# Design review: a minibinder against a carbamoyl phosphate synthase-like protein

The target was the carbamoyl phosphate synthase-like protein from *Corynebacterium glaucum*.

Target sequence: MTTTNPTYAADQRPHLPVVVKPRVSRGGRGVEVVETQDRFTEITDPGLIVQEFAPGEEFCPQLFISPTTGETEVVVLHKTAMKEGRVGNAAAVERATDQAVADLARETASAIGLTGPLDMDIRYTEAGRPVLLEVNARFGANSEHAPEILAAFLEEVA

Starting binder sequence: MVIVDIEGIKVTIPSDNPDKAKALALIAKLKIAIEKGDTKEVIKVYNELAEHAGRGKKDIEKKFNMSIEEIEKEVDKIVEELRKKQ

Co-folded model of the target and the binder:
């Protein structure tokens, strides 16, 4: 669940930790995991949004949805190392077979009604449920690890 | 008139709008990259086009007030010009 107002009154506190990021986000730029109330109180920029932090494993499923048939290709990638901190761009990924992540990715694509290449960030909560963090309507930075997605795109435009 | 550099070849696009000219050039680059099977270039150009103007011809149609047919005609001219200079 995402709020659109990062400013809180002193007696209205988020359940920490939270993710604070720009309303328009690209590849995790400007993203901070805020773990303390003191740090959260310092953040007053209205251009930032506050999101519950999901502390579990993170995935970046790569998708292609045919604009002609609606058929969906999904390749799940597991972020096995991060370049900076606990969120953002991956330093390493590997292919994974995670049905819950794949199902959430398909449901998200269908609900939004997007077609073409999509790149998503999905992370598990402490309770073991996957949650959607971000959707990008383009090929992801990790596309080389999911060559099926480009192949589906090329077959569609051929 | 806008001059666009496509793979080291300068192409003149008859448009008063530089953003429109760039979008048409990117579509032409994408078409050429697909024809060549240059997979890294396809990804790069597609993402650049998506960021610049939108994910497909419908987005560009709306943004620049061009029909899809007009877009296809202009792109085909650019591609043919590039082929002649090869």
């Amino acid at each position: 669940m995402t709020t659109t107002n990062p400013t809180y009154a002193a007696d209205q506190r988020p359940h920490l930790p939270v993710v604070v990021k720009p309303r328009v986000s690209r590849g995790g730029r400007g993203v901070e995991v805020v773990e303390t109330q003191d740090r959260f109180t310092e953040i007053t920029d209205p251009g930032l949004i506050v999101q519950e932090f999901a502390p579990g494993e993170e995935f970046c499923p790569q998708l292609f949805i045919s604009p002609t048939t609606g058929e969906t290709e999904v390749v799940v990638l597991h972020k096995t190392a991060m370049k900076e901190g606990r969120v953002g761009n991956a330093a390493a990924v590997e292919r994974a077979t995670d049905q819950a992540v794949a199902d959430l990715a398909r449901e998200t694509a269908s609900a939004i009604g997007l077609t073409g290449p999509l790149d998503m960030d999905i992370r598990y909560t402490e309770a073991g449920r996957p949650v959607l963090l971000e959707v990008n309507a383009r090929f992801g930075a990790n596309s080389e690890h999911a060559p099926e997605i480009l192949a589906a795109f090329l077959e569609e435009v051929a | 008139m806008v001059i666009v550099d496509i793979e080291g070849i300068k192409v003149t696009i008859p448009s008063d709008n530089p953003d429109k000219a760039k979008a048409l050039a990117l579509i032409a680059k994408l078409k050429i990259a697909i024809e060549k099977g240059d997979t890294k270039e396809v990804i790069k150009v597609y993402n650049e086009l998506a960021e610049h103007a939108g994910r497909g011809k419908k987005d560009i149609e709306k943004k620049f007030n061009m029909s899809i047919e007009e877009i296809e005609k202009e792109v085909d001219k650019i591609v043919e010009e590039l082929r002649k200079k090869q």

All structures and binding effects described here were computed rather than measured, so however plausible, they remain predictions.

## Binder helix 2 and the surrounding scaffold

The first variant carried T39N, which improved predicted binding over the starting design. In binder helix 2, threonine and asparagine both rested against target L150. Asparagine is more polar and lacks threonine's branch next to the backbone, but the unchanged contact did not reveal why it was preferred. This variant became the current lead.

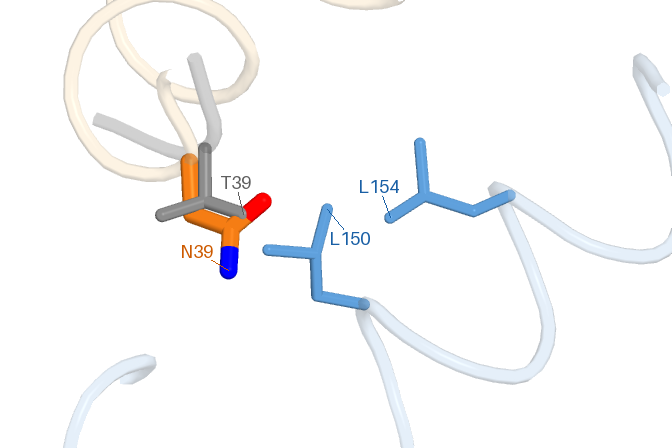
T39N beside target L150 and L154, with the old side chain in gray, the new one in orange and target residues in blue. These views use one predicted model apiece and draw its polar contacts as dashes; the discussion ignores those that don't recur across predictions.

With S15A+I27L, predicted binding was essentially unchanged. Binder position 15 lay in a loop and position 27 in helix 1, and neither made a lasting contact with the target before or after. Both were mild chemical changes, consistent with the neutral result. The current lead stayed as it was.

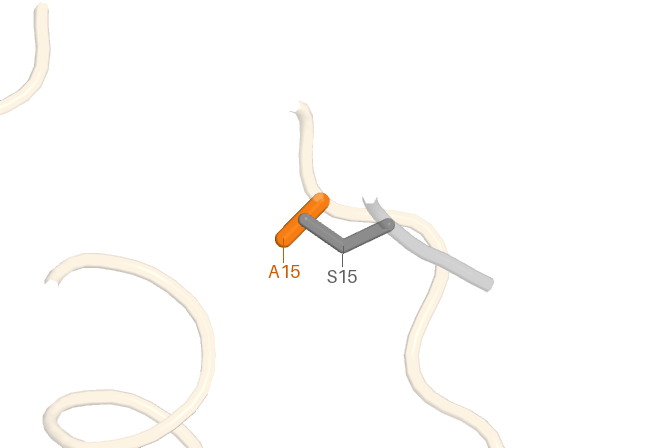
S15A in the binder, with no target residue near enough to be drawn.

I34L+K40Y+V42D+Y46F was predicted to weaken binding greatly. In the current lead, I34 of helix 1 met target L154. On helix 2, V42 met target F153, Y46 lay against target P117, F139 and F153, and K40 had no regular partner. The variant could not be placed reliably on the target, so its contacts were unknown. Putting a charged aspartate against an aromatic ring was a plausible cause, though it could not be separated from the other substitutions. None was kept.

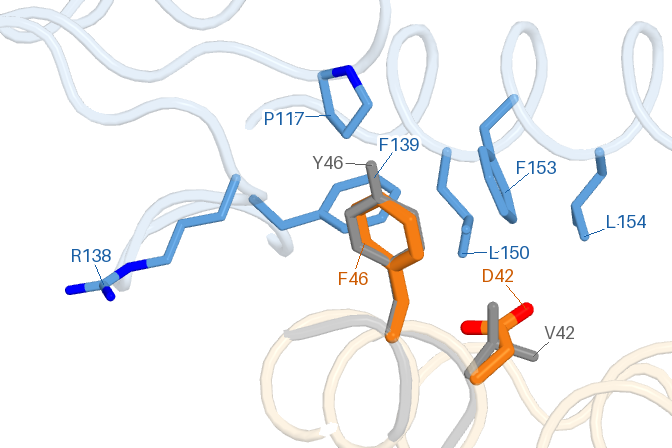
Y46F and V42D laid onto the earlier design's pose, with target P117, R138, F139, L150, F153 and L154.

N47S made the modelled interaction much weaker. N47, on binder helix 2, had packed against target R138 and F139 and formed a hydrogen bond to the F139 backbone. With serine, no dependable binding arrangement emerged. Serine can also form hydrogen bonds, but it is shorter and probably could not reproduce the amide's reach and packing. The current lead retained N47.

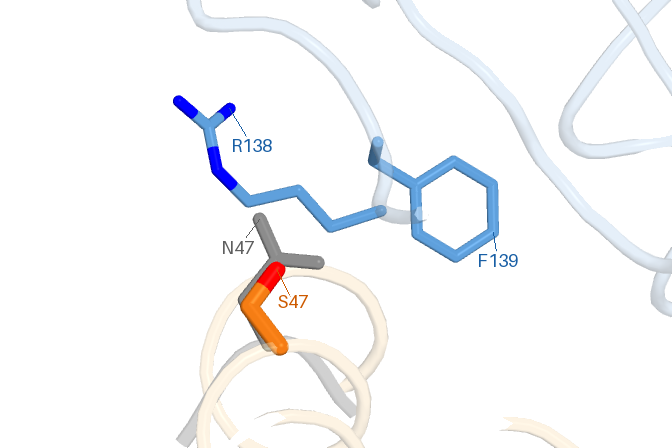
N47S next to target R138 and F139.

The next variant, V42M, sharply reduced predicted binding. The compact valine on helix 2 had sat against target F153, whereas the methionine variant's position on the target was uncertain. Both side chains are hydrophobic, so shape seemed to matter here, with the longer methionine perhaps unable to fit the available space. V42 stayed.

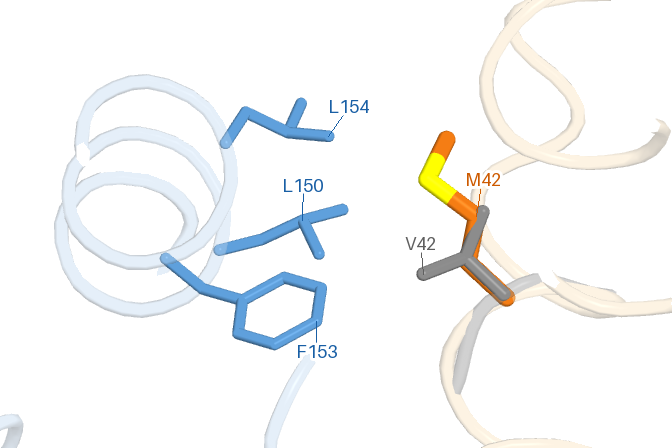
V42M with target L150, F153 and L154.

I6V+I27L+N39D+M66I was predicted to strengthen binding. Of these binder positions, only 39 consistently touched the target, and aspartate lay against target L150 as asparagine had. Positions 6 in strand 1, 27 in helix 1 and 66 in a loop had no stable contact in either form. The gain could have come from the added charge or from adjustments within the binder's fold, and the contacts did not distinguish these. All four substitutions passed into the current lead.

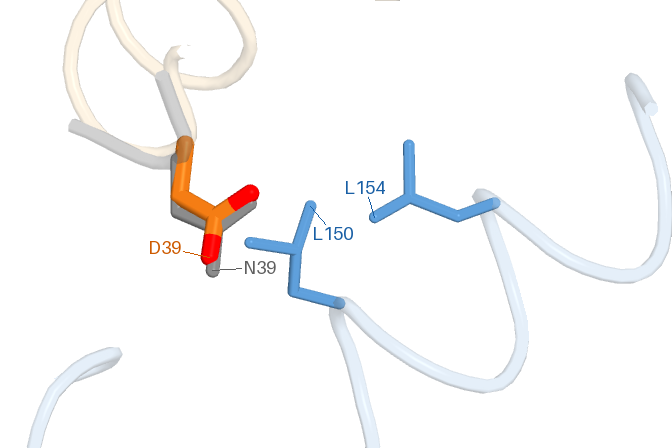
N39D alongside target L150 and L154.

## The binder loop at position 55 and the preceding helix

Predicted binding improved with R55G+L82V. Binder R55 had reached from its loop to hydrogen-bond with the backbone of target T115, P117 and A137, also packing against A137. Glycine kept none of this, while position 82 in helix 4 had no persistent target contact with either side chain.

Losing hydrogen bonds need not be a net cost, because holding a long, charged side chain in place restricts its motion and strips away water. Glycine might also have let the loop adopt an easier conformation. This variant alone could not assign the gain to either substitution, and both were carried forward.

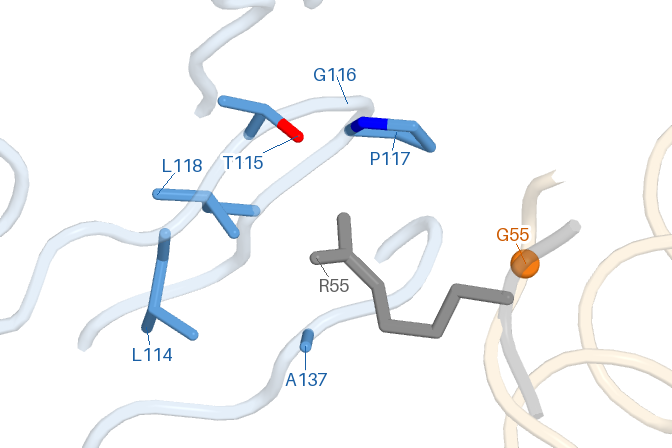
R55G near target L114, T115, G116, P117, L118 and A137.

I43L+A50Q was predicted to impair binding severely. On binder helix 2, I43 had contacted target F139 and L150, and leucine kept these while also reaching target S143. Binder A50 had only grazed target A137 and R138, whereas glutamine packed against A137. The added contacts did not explain the loss, although altered branching at 43 or extra polar bulk at 50 might have strained the fit. The pair was dropped.

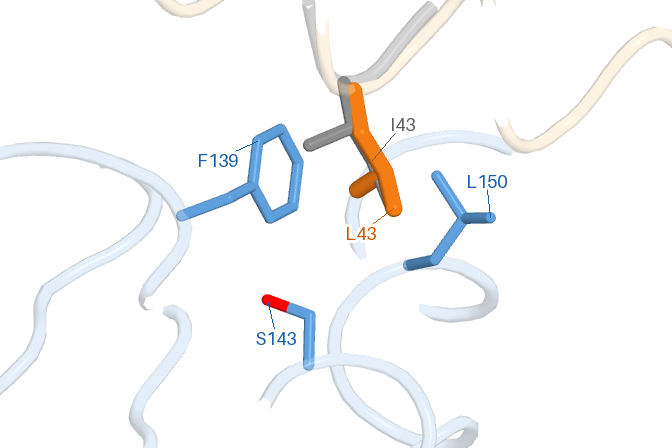
I43L among target F139, S143 and L150.

The reversion G55R weakened the modelled interaction. Where glycine had made no lasting contact, the restored arginine hydrogen-bonded to the backbone of target T115 and leaned on target A137. Because binder V82 remained in place, this comparison isolated position 55 and showed a predicted preference for glycine over arginine. The arginine's contacts apparently did not repay the cost of accommodating it, and the current lead kept G55.

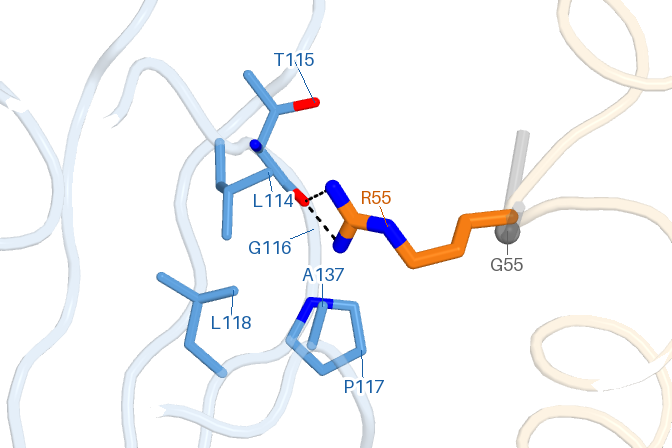
G55R beside target residues L114 to L118 and A137.

## The target-facing sides of binder helices 1 and 2

With I34M+I43L, predicted binding was reduced. Methionine at binder position 34 kept the contact with target L154 and extended to target V157. Leucine at 43 touched target F139 and S143 but this time lost target L150. I43L had now appeared in two variants with weaker predicted binding, suggesting that isoleucine's shape suited this site, although neither variant isolated it. The current lead retained both isoleucines.

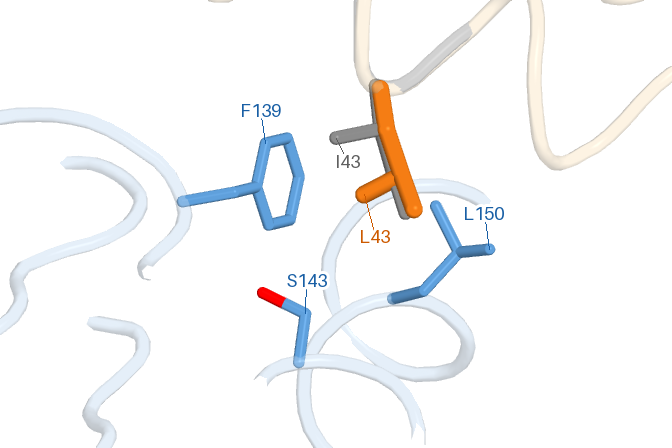
I43L shown with target F139, S143 and L150.

Y46K was predicted to weaken binding greatly. The tyrosine on binder helix 2 had covered target P117, F139 and F153. Lysine still reached the phenylalanines but no longer met the proline. A broad aromatic ring suits such a cluster of nonpolar rings, and a thin, flexible chain probably filled it poorly while bringing a charge close to it. Y46 was kept.

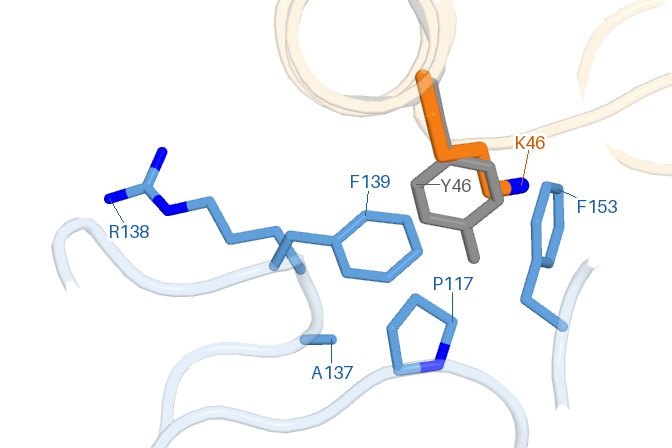
Y46K with target P117, A137, R138, F139 and F153.

The modelled interaction became far weaker with I34W+D39I+V42M+N47E. The replaced binder residues had contacted target L154, L150, F153 and the R138–F139 segment, respectively, and the variant gave no trustworthy complex to compare. V42M had already impaired predicted binding alone. A bulky tryptophan and the loss of the N47 amide might have added to the damage, but their shares were unknown. The variant was set aside.

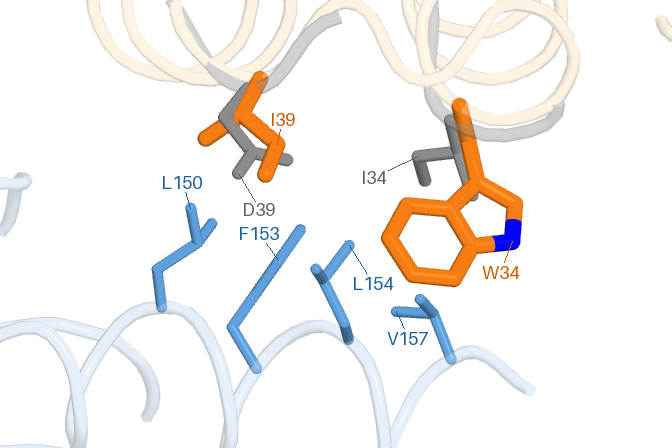
I34W and D39I overlaid on the earlier design's pose, with target L150, F153, L154 and V157.

N47K caused a large reduction in predicted binding. Asparagine had provided packing against target R138 and F139 and a hydrogen bond to the F139 backbone, while the lysine variant had no well-defined placement. Repulsion from target R138 was possible. Since uncharged serine had also fared badly, however, the simpler inference was that the site depended on asparagine's length and hydrogen-bonding geometry. N47 remained.

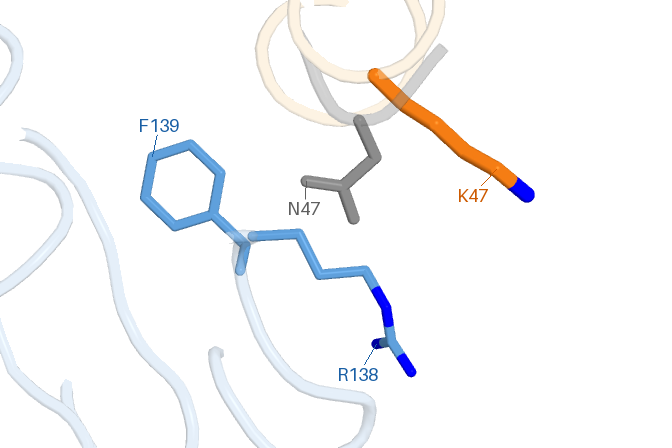
N47K beside target R138 and F139.

For L30F+V42I+Y46Q+A50W, predicted binding fell steeply. In the current lead, L30 of helix 1 had just brushed target F153, and A50 had lightly touched target A137 and R138. Binder V42 had packed against target F153, and Y46 against target P117, F139 and F153. The new contacts could not be established. Removing the tyrosine ring while enlarging the other side chains plausibly spoiled the fit, though no single substitution could be blamed. None was adopted.

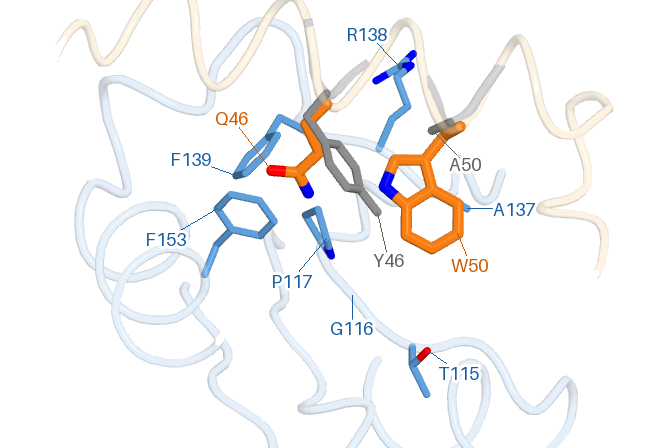
Y46Q and A50W placed on the earlier design's pose, with target T115, G116, P117, A137, R138, F139 and F153.

L30F+D39N+I43N+K58I was predicted to impair binding heavily. Binder D39 and I43 had shared target L150, with I43 also meeting target F139. Binder L30 and K58, the latter in helix 3, had made only glancing contact with target F153 and P67, respectively. How the variant sat on the target was unresolved. A polar asparagine at the hydrophobic position 43 was a reasonable suspect, but it was not tested alone. The current lead was retained.

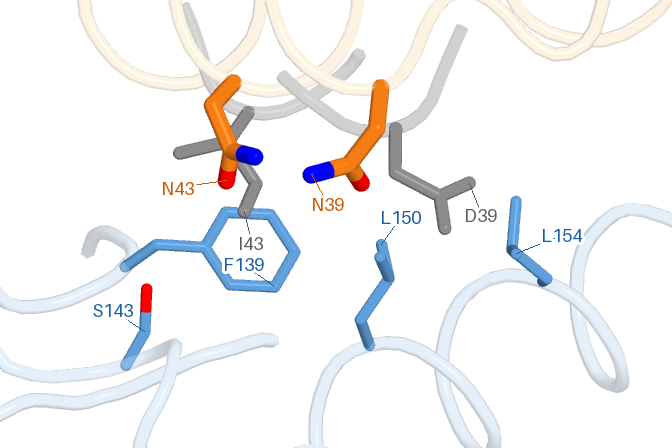
D39N and I43N superimposed on the earlier design's pose, with target F139, S143, L150 and L154.

L30Q+I43V+N47M+K58A left the modelled interaction much weaker, with no reliable bound arrangement. Besides altering the marginal contacts of binder L30 and K58, it shortened the side chain facing target F139 and L150 and removed the amide that bonded to the F139 backbone. Methionine is a poor hydrogen-bonding partner, so the result agreed with the earlier substitutions at 47 without proving that position responsible. Nothing was carried forward.

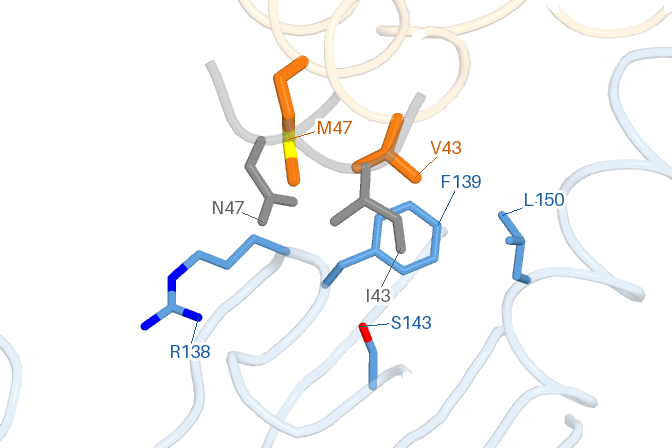
N47M and I43V with target R138, F139, S143 and L150.

## The binder scaffold and the contact with target L150

I32L+I60V left predicted binding about the same. Binder positions 32 in helix 1 and 60 in helix 3 had no sustained contact with the target in either design. The fold appeared to tolerate these exchanges between similar hydrophobic residues, and the current lead did not change.

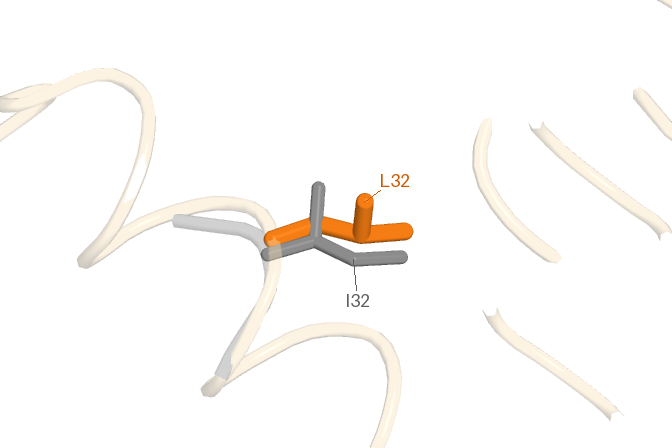
I32L in the binder, with no target residue close enough to show.

With I13V+D39N, the modelled interaction was neither appreciably stronger nor weaker. Binder position 13 in strand 2 had no regular target partner before or after, and asparagine at 39 met target L150 just as aspartate had. The negative charge therefore seemed dispensable, which cast doubt on N39D as the source of the earlier gain from I6V+I27L+N39D+M66I. The current lead kept I13 and D39.

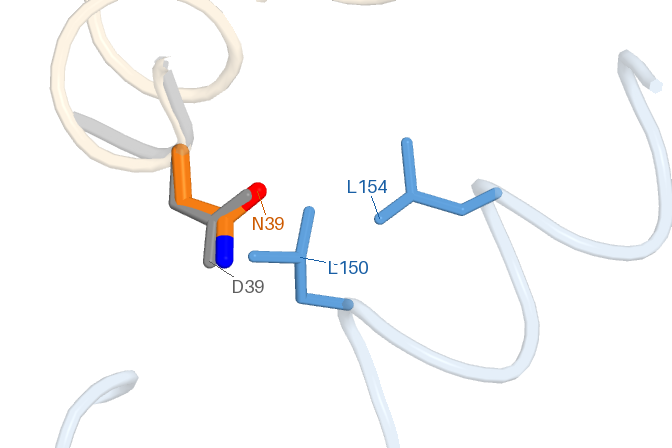
D39N next to target L150 and L154.

## The interface as a whole

The best design overall was the one produced by R55G+L82V. It differed from the start by I6V+I27L+T39D+R55G+M66I+L82V, its predicted binding was greatly improved, and its interface was modelled with confidence.

Final binder sequence: MVIVDVEGIKVTIPSDNPDKAKALALLAKLKIAIEKGDDKEVIKVYNELAEHAGGGKKDIEKKFNISIEEIEKEVDKIVEEVRKKQ

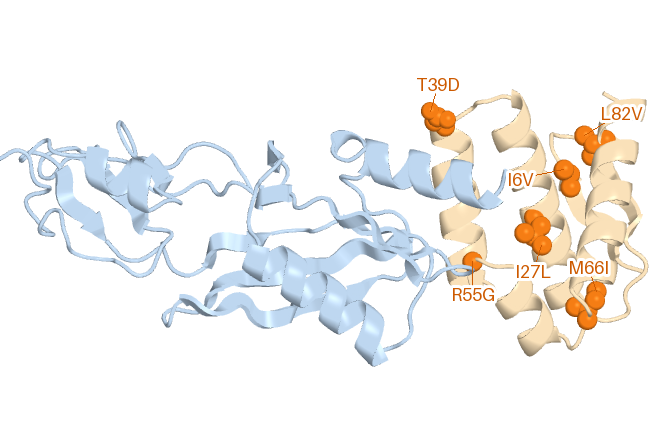
The whole final complex, with the target in pale blue, the binder in pale orange and side chains that differ from the start as orange spheres.

The predictions favored a binder that laid helix 2 across the hydrophobic surface formed by target P117, F139, L150 and F153, with I34 of helix 1 covering target L154. Single substitutions gave the firmest support to a compact valine at binder position 42, an aromatic tyrosine at 46, and an asparagine at 47 that hydrogen-bonded to the backbone of target F139. Isoleucine appeared suitable at 34 and 43, although that evidence came only from combined substitutions.

Around this core, the predictions preferred asparagine to threonine at binder position 39, with aspartate apparently serving about as well as asparagine, and glycine to arginine at 55. They argued against methionine at 42, lysine at 46, and serine or lysine at 47. More tentatively, they discouraged a charge at 42, leucine or a polar residue at 43, and extra bulk at 50. Additional contacts were a poor guide to predicted binding, and every predicted gain came with binder I34, V42, I43, Y46 and N47 left intact.